The binder in this example covers a broad, mostly helical face of its target, a YbaB/EbfC DNA-binding family protein from Actinomycetes. The middle of that face is greasy, lined with leucine, alanine, methionine and phenylalanine, while arginines, acids and a few tyrosines sit around it. The binder is a 64-residue minibinder with three helices. Every structure and every binding outcome described here comes from computation; none was measured in a laboratory.

Target: MPDDTDLAEVRLLRIPLRLRARSAQHGEELMRELALIQIGAQQHAREHVEESVPQRLLDLAAEAQTTYGAFSAAPDAEMAAALERGEEDLDVTYRVPRHVGPFVRRMRGILEEADEYCRQGEHLLTLAAPADVAAYRRWLFDQFERQIAGEDPQPWRGAE
Starting binder: SLEKLKEIFKKAFELFYETIEENEKDGEFEDDDDEIGFVQFFLKLLRELYGISYESLKEVFFNR

This is the structural model for those sequences.
Amino acid sequence: MPDDTDLAEVRLLRIPLRLRARSAQHGEELMRELALIQIGAQQHAREHVEESVPQRLLDLAAEAQTTYGAFSAAPDAEMAAALERGEEDLDVTYRVPRHVGPFVRRMRGILEEADEYCRQGEHLLTLAAPADVAAYRRWLFDQFERQIAGEDPQPWRGAE
Amino acid sequence: SLEKLKEIFKKAFELFYETIEENEKDGEFEDDDDEIGFVQFFLKLLRELYGISYESLKEVFFNR
């Protein structure tokens, strides 16, 4: 879809701040485990070759990180401050390219496959998302998919 | 195994890269801001779901 000015507004209503923090903690634990299999020189060399990541992607990610930090600094700070004040939830709004809907749907499928693999019990069960974290992530994907398609926001309701 | 789990997560990055290439080939990105916006969305999505930072992403999957 060639629409360089067509952004969809995604309103995330009543983000459960403590559950979001738990989801991030689970992600950090998962990344830590995956990093352990990358420590050796053999793994280092193989990963560099296997990824075959073009320099263009790395340059784009670095530039996006620079502008992402500036773009999202205020919302991130607001969420952190609200959590420190003991607030339970917060509404935030993001603008995303409208054409990303199919990408979100496919990405969701891959990430749900990863979590299901953890649940199949190859000594990975402790890495599977807890039920409330999985519900949060499902709600988040739902909101992006729904609102990019033009549907109304649905606030988080799992913990109420 | 952890290696298999990591391979599943690599599919997410492959999808991301394929989408960039497809959009460039089809002319969906009219300028650099469109492409940067898509990368920003991807990084934001990962951060909201898993708390993944750009530095962690580089270390774990790109060895940088």
């Amino acid at each position: 879809m060639p629409d360089d000015t067509d952004l969809a507004e995604v309103r995330l209503l009543r983000i459960p701040l403590r559950l979001r923090a738990r989801s991030a903690q689970h992600g950090e634990e998962l990344m830590r485990e995956l990093a352990l299999i990358q420590i050796g020189a053999q793994q280092h060399a193989r990963e560099h070759v296997e990824e075959s990541v073009p320099q263009r992607l790395l340059d784009l990610a670095a530039e996006a990180q620079t502008t992402y930090g500036a773009f999202s600094a205020a919302p991130d700070a607001e969420m952190a401050a609200a959590l420190e004040r003991g607030e339970e939830d917060l509404d935030v709004t993001y603008r995303v390219p409208r054409h990303v809907g199919p990408f979100v749907r496919r990405m969701r499928g891959i990430l749900e496959e990863a979590d299901e693999y953890c649940r199949q019990g190859e000594h990975l069960l402790t890495l599977a998302a807890p039920a409330d974290v999985a519900a949060y992530r499902r709600w988040l994907f739902d909101q992006f998919e729904r609102q990019i398609a033009g549907e109304d926001p649905q606030p988080w309701r799992g913990a109420e | 195994s952890l290696e298999k789990l990591k391979e599943i997560f690599k599919k997410a990055f492959e999808l991301f890269y394929e989408t960039i290439e497809e959009n460039e080939k089809d002319g969906e990105f009219e300028d650099d801001d469109d492409e940067i916006g898509f990368v920003q969305f991807f990084l934001k999505l990962l951060r909201e779901l898993y708390g993944i930072s750009y530095e962690s992403l580089k270390e774990v999957f790109f060895n940088r």

Binder helix 1 lies along target residues L30, L34, M107, I110, A114 and Y117. Binder helix 2 crosses to target V100, F103, L140, F141 and F144, with charged residues near target R20 and D76. Helix 3 is shorter and reaches target V53, A61 and A62. Each step below makes its edits together on the working design, which is replaced only when a variant is predicted to be better.

The first step is K4Y + E24Q + F62K. In the starting binder, K4 lies against target Y117, E24 forms a salt bridge with target R56, and F62 at the far end of helix 3 rests on target V53. The prediction sees no real difference, so the working design stays. Y4 still meets Y117, Q24 only grazes R56, and K62 has no lasting partner. The lost contacts seem to matter little here, though three edits at once could mask one another.

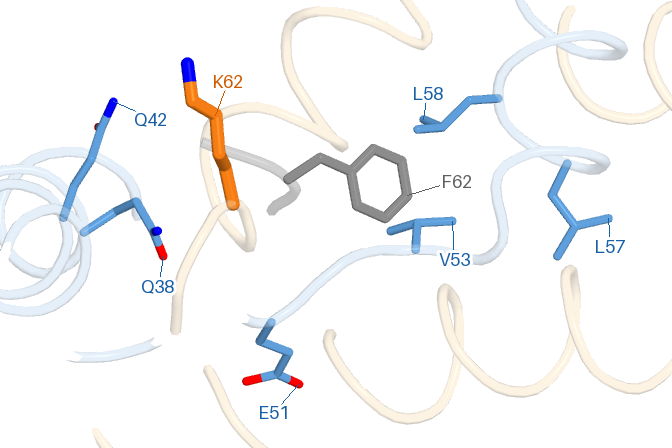
The F62K edit, with the old side chain in gray, the new one in orange and target residues including V53, L57 and L58 in blue. In every panel, a dashed line is a polar contact in that particular model; a bond that most other predictions lack is treated as absent in the text.

Next comes S1N + L15V + E28D. S1 makes a backbone hydrogen bond to target Y117, L15 fits among target F103, R106, M107 and I110, and E28, in a loop, has no steady contact. The variant comes out behind in the prediction and is set aside. N1 keeps the backbone bond and D28 still touches nothing steadily, but V15 no longer reaches M107. The smaller side chain probably fills this greasy site less well.

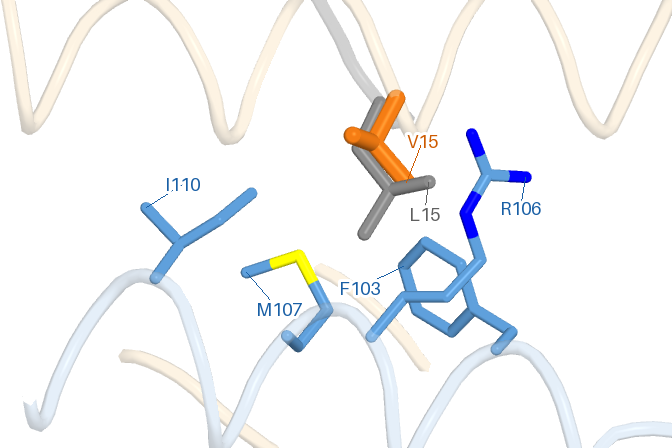
The L15V edit beside target residues F103, R106, M107 and I110.

The following step is E30F + E48A + Y54R. E30 has no steady contact. E48 pairs with target R20 and hydrogen-bonds to target Y94, although target D76, also acidic, is close by. Y54 lies against target A61, A62 and Q65. The modelled interaction gets weaker, and the edits are dropped. F30 finds no partner, A48 has only loose contact with target S23, Y136 and L140, and R54 merely brushes Q65. The likely costs are the charge pairing at 48 and the aromatic contact at 54, which this step cannot separate.

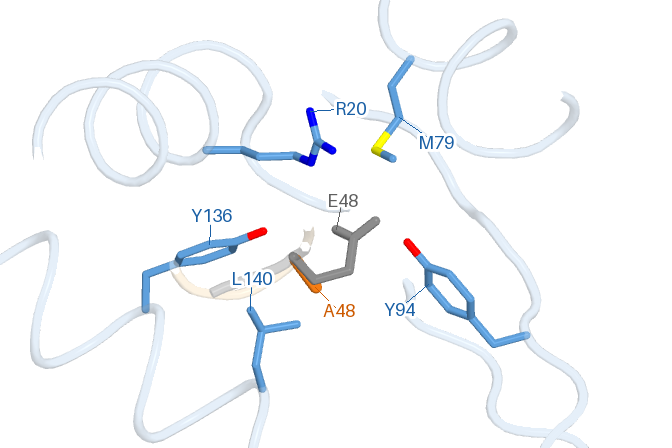
The E48A edit near target residues R20, Y94, Y136 and L140.

F38L + E48D + F62Y is tried next. F38 sits against target V100 and F103, and E48 and F62 have the contacts already described. This too is a predicted loss, and the working design is unchanged. D48 keeps its salt bridge, its hydrogen bond and its acidic neighbor, and Y62 stays on V53. L38, however, only skims target P97 and V100. The loss of aromatic contact at 38 may contribute, but the contacts do not settle the matter.

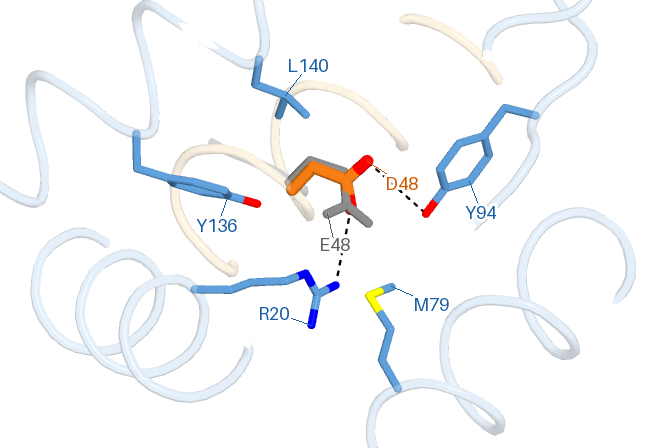
The E48D edit near target residues R20, M79, Y94 and Y136.

Another step combines S1N + L49Q + V60F. L49 makes backbone hydrogen bonds to target S23 and R137 and lies against R137, L140 and F141. V60 touches target L34 and A35. The result is level with the working design, which therefore stays. Q49 gains hydrogen bonds to target Y94 and Y136 but gives up F141, while F60 spreads over target M31, L34 and Q38. Elsewhere, binder F41 loses V100 and F103. New polar contacts may be offsetting lost greasy ones.

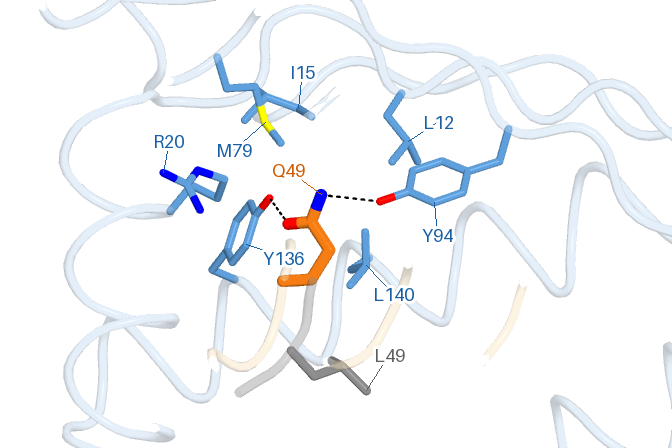
The L49Q edit, with target residues including R20, Y94, Y136 and L140.

Now take K6Y + G37E. K6 lies against target I37 and Q38, and G37, at the start of helix 2, just grazes target P97. This pair comes out ahead in the prediction, and both edits are carried forward. Y6 now touches target L34 and I37, E37 has only light contact with L7 and P97, and the neighboring binder residue E3 settles against I37. An aromatic ring probably suits the greasy L34 and I37 better than a charged lysine does, though G37E was not tested alone.

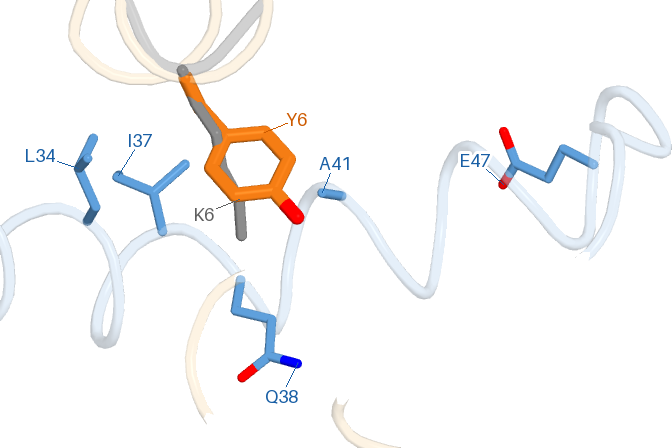
The K6Y edit beside target residues L34, I37, Q38 and A41.

On this new working design, the step is E18R + Y50W + I52N. E18 has no steady contact, Y50 lies over target G27, L30, L111 and R137, and I52 rests on target M31. The combination is expected to hurt, so it is not kept. R18 still touches nothing steadily. W50 reaches M31 but loses L30 and R137, and N52 only brushes target E28. Polar asparagine is a poor replacement for isoleucine beside methionine, which may explain part of the loss.

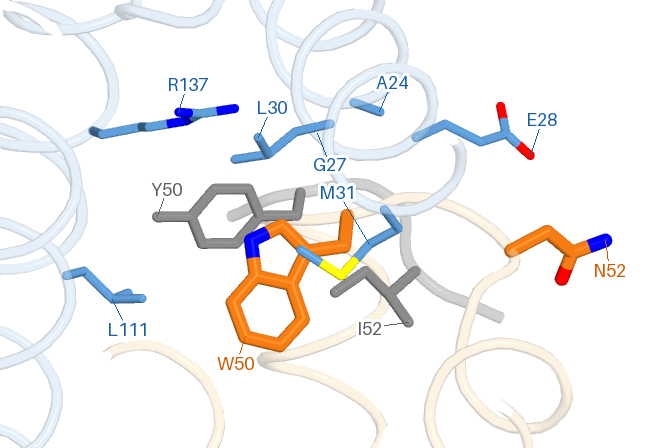
The Y50W and I52N edits, with target residues including G27, M31, L111 and R137.

Then comes F9Y + F13I + K44M. F9 is set among target L30, L34, L111 and A114, F13 has no steady contact, and K44 lies against the aromatic target residues Y68 and Y94. The variant is predicted to be better and becomes the working design. Y9 keeps all four contacts, I13 still has none that last, and M44 adds target F144 to its two tyrosines. Uncharged methionine plausibly suits that aromatic cluster, but the gain belongs to the three edits together.

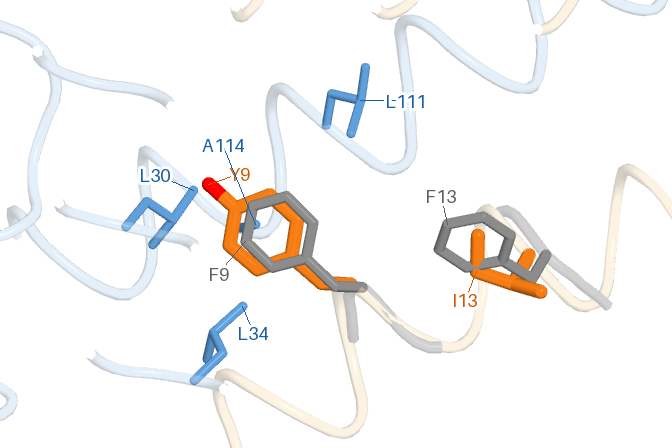
The F9Y and F13I edits near target residues L30, L34, L111 and A114.

The next step, K4Y + Y9F + Y50Q, returns position 9 to phenylalanine. K4 touches target Y117, Y9 has the four contacts just listed, and Y50 now meets target G27, L111 and R137. The prediction calls it a tie, and nothing is carried forward. Y4 and F9 keep their predecessors' contacts. Q50 stays on L111 and makes a backbone hydrogen bond to R137 but leaves G27. Tyrosine and phenylalanine are similar in size and both aromatic, which fits the small effect.

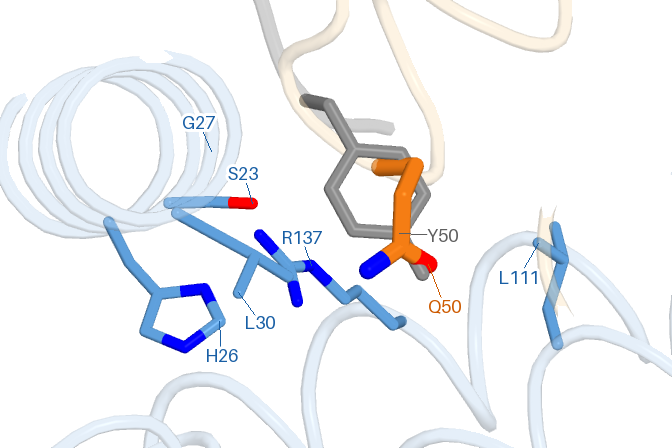
The Y50Q edit near target residues G27, L30, L111 and R137.

Y50Q returns in different company: E35R + L49V + Y50Q. E35 lies against target L60, L49 makes its two backbone hydrogen bonds and touches R137, L140 and F141, and Y50 is as before. This time the modelled interaction gets stronger, and all three edits are kept. R35 still rests on L60 despite having target R56, a like charge, nearby. V49 keeps L140, F141 and the backbone bond to R137, and Q50 again meets L111. V49 remains greasy against greasy neighbors, but the contacts do not show where the gain arises.

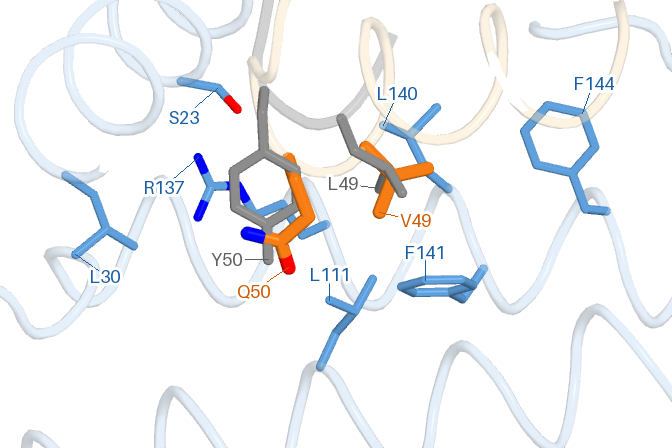
The L49V and Y50Q edits, with target residues including L111, R137, L140 and F141.

Y9F + D26E + R47K follows. Y9 remains in its greasy pocket, D26 has no steady contact, and R47 pairs with target D76 while sitting close to the like-charged R20. No clear change is predicted, and the working design stands. F9 adds target M31 to its contacts, E26 still lacks a partner, and K47 reproduces both of arginine's charge relationships. Each edit preserves the general character of the side chain, which fits the flat result.

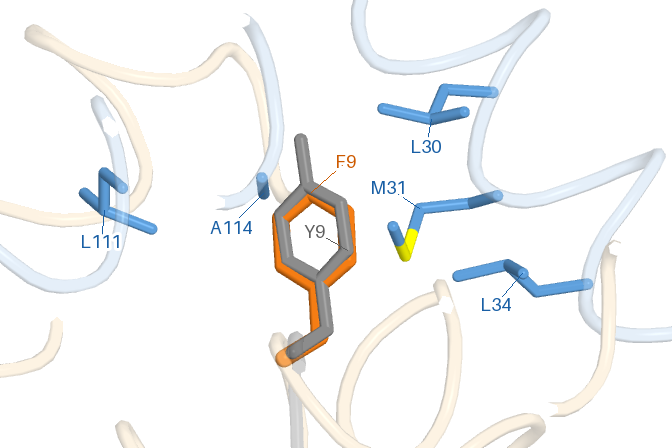
The Y9F edit among target residues L30, M31, L34, L111 and A114.

The step after that is E3R + R64M. E3 only skims target I37, and R64, near the binder's end, has no steady contact. The variant ranks about even, so the edits are not adopted. R3 loses even the light touch, while M64 now lies against target Q38. Neither position appears to carry much of the interface in this model.

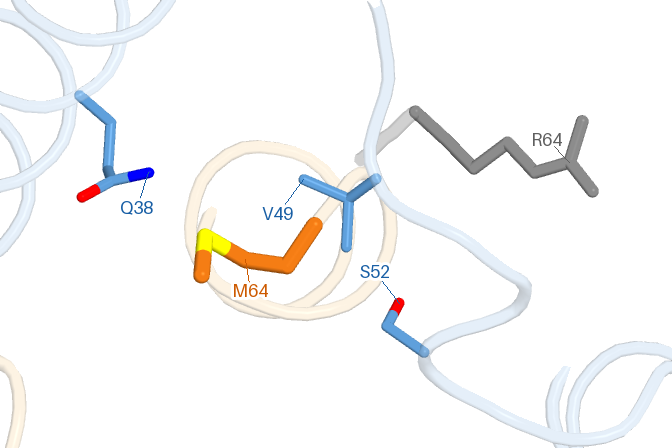
The R64M edit, with the old binder laid onto the new pose, near target residues Q38, V49 and S52.

A12F + I20L + E48Q comes next. A12 touches target M107, I20 brushes R56 and L57, and E48 has its salt bridge to R20 and its contact with Y94. The change is a predicted loss and goes no further. F12 gains target I110 and L111, L20 loses its light contacts, and Q48 hydrogen-bonds to R20, D76 and Y94. Even with more contacts listed, neutral Q48 cannot form a salt bridge with R20, a possible reason for the drop.

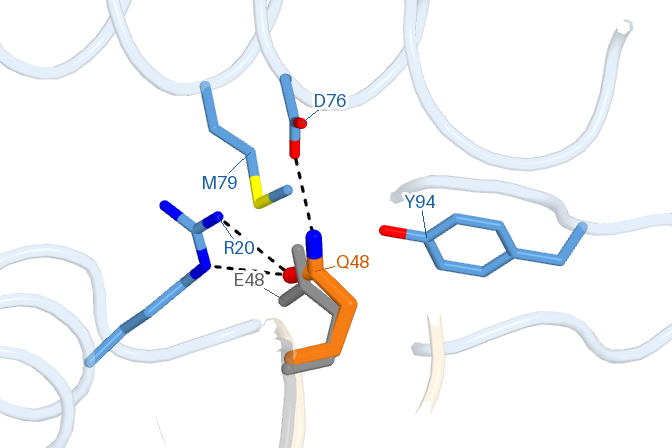
The E48Q edit near target residues R20, D76, M79 and Y94.

Consider L5P + K11R + E22Q. L5 nestles among target L34, A114, Y117 and C118, K11 touches I110 and pairs with E113, and E22 grazes R106. The outcome is a near match to the working design, which is retained. P5 gives up L34 and A114 but meets L124 and L127, R11 does just what K11 did, and Q22 has no steady contact. Proline is still nonpolar, which may be why the exchange costs little here.

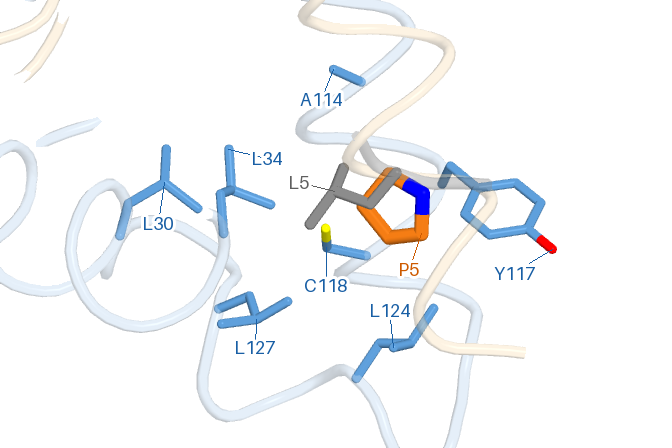
The L5P edit, with target residues including L34, Y117, L124 and L127.

Position 5 changes again in L5R + T19V + R47Q. L5 has the contacts just described, T19 lies against target F103, and R47 pairs with D76. The variant falls far behind in the prediction and is rejected. R5 keeps C118 and touches L30 but loses L34, A114 and Y117. V19 stays on F103, and Q47 replaces the salt bridge with a hydrogen bond to D76. Placing a charge in a greasy pocket is the likeliest cost, although the other edits may share in it.

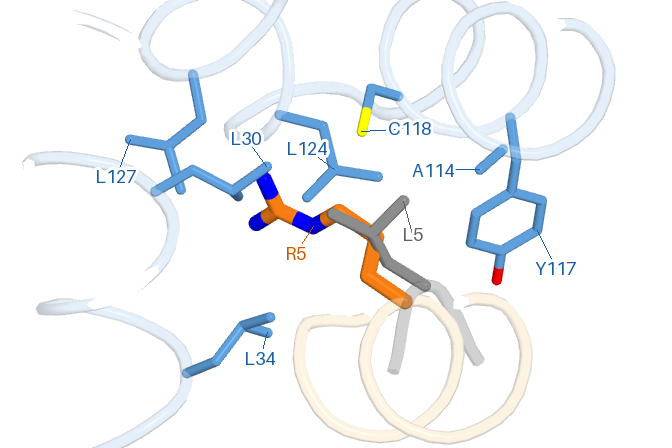
The L5R edit, with target residues including L30, L34, A114 and Y117.

L15F + F41P is a two-part step. L15 has its contacts with F103, R106, M107 and I110, and F41, in the middle of helix 2, is surrounded by target V96, P97, V100, F103, V104 and F144. The modelled interaction becomes much weaker, and the working design stays. F15 loses M107, while P41 only skims V96 and P97. Proline is smaller than phenylalanine and tends to disrupt helices, so F41P is the likelier culprit, though not an isolated one.

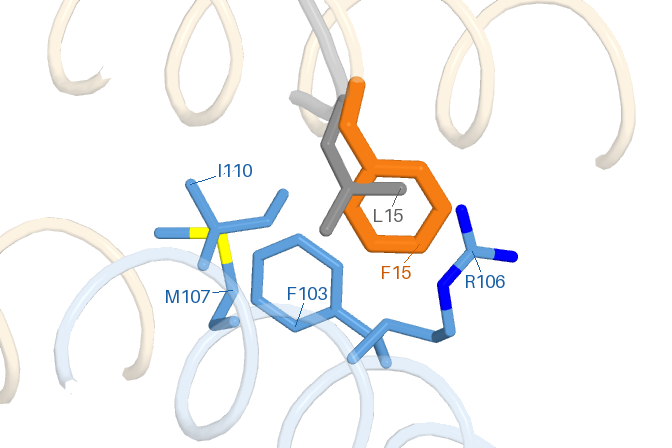
The L15F edit beside target residues F103, R106, M107 and I110.

Next is E28Y + F38N + R47Y. E28 brushes target H99, F38 lies against V100 and F103, and R47 pairs with D76 near R20. The trio is expected to help, and it is carried forward. Y28 now rests on H99, N38 hydrogen-bonds to the same histidine, and Y47 touches target A24. Aromatic and polar groups can both suit a histidine, so the new contacts at H99 may outweigh the lost charge pair.

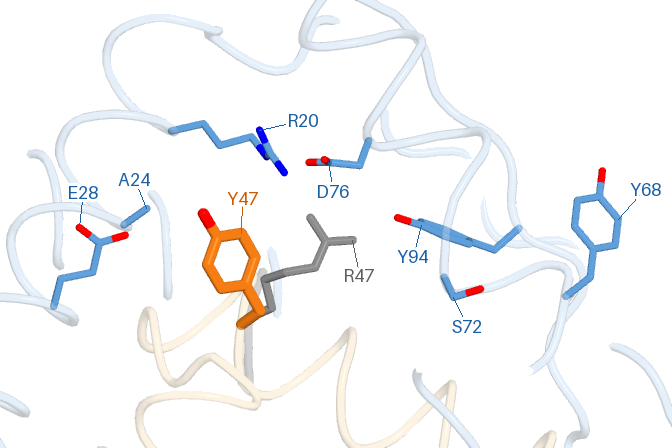
The R47Y edit, with target residues including R20, A24, D76 and Y94.

With those edits in place, E3W + G51N is tried. E3 lies against target R46, and G51, in the loop after helix 2, grazes A24, G27 and E28. The pair comes out behind in the prediction and is left out. Yet W3 touches target I37 and A41, and the N51 side chain hydrogen-bonds to the backbone of A24. The contacts do not explain the loss.

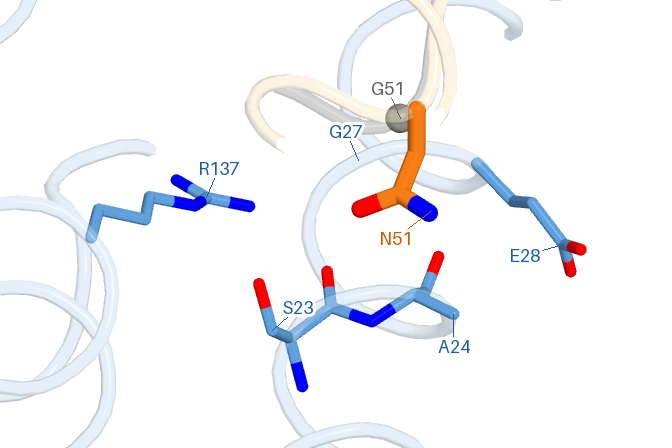
The G51N edit near target residues A24, G27, E28 and R137.

The best design is therefore the one holding K6Y + G37E, F9Y + F13I + K44M, E35R + L49V + Y50Q and E28Y + F38N + R47Y. It is predicted to bind far better than the starting binder.

Final binder: SLEKLYEIYKKAIELFYETIEENEKDGYFEDDDDRIENVQFFLMLLYEVQGISYESLKEVFFNR

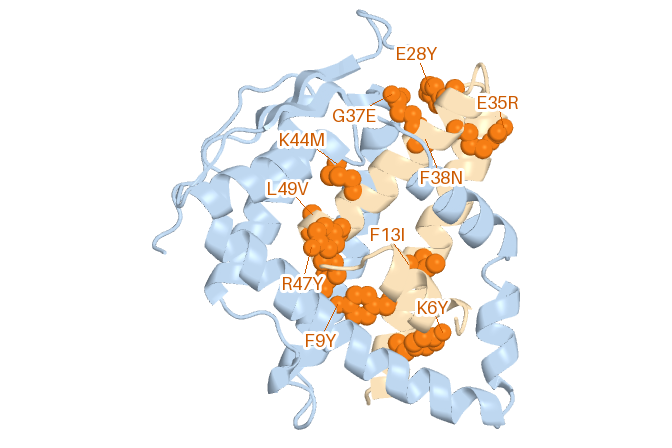
The whole final complex, with the target in pale blue, the binder in pale orange and the side chains that differ from the start as orange spheres.

For this target, the predictions favor a greasy core with a few well-placed polar contacts. On helix 1, position 5 wants a nonpolar side chain: proline is tolerated in one combination, while arginine appears in one of the two worst. Position 9 accepts either phenylalanine or tyrosine among target L30, L34, L111 and A114. Leucine is the safest choice at 15, since both valine and phenylalanine appear in losing combinations. Tyrosine at 6 fits target L34 and I37.

On helix 2, the predictions favor keeping phenylalanine at 41 and avoiding proline there. Glutamate is favored at 48, facing target R20: alanine, aspartate and glutamine all occur in weaker variants, though never alone. Methionine at 44 and valine at 49 belong to improved combinations, as does glutamine at 50, which merely ties in another. Position 38 need not be aromatic, since asparagine does well there alongside tyrosine at 28, both meeting target H99. Position 47 need not be charged, since tyrosine there is part of an improvement.

Finally, extra contacts are not a reliable guide by themselves. E48Q and G51N both gain hydrogen bonds in variants that are predicted to be worse. Because the edits came in groups, most of these preferences are best treated as hypotheses to test one edit at a time.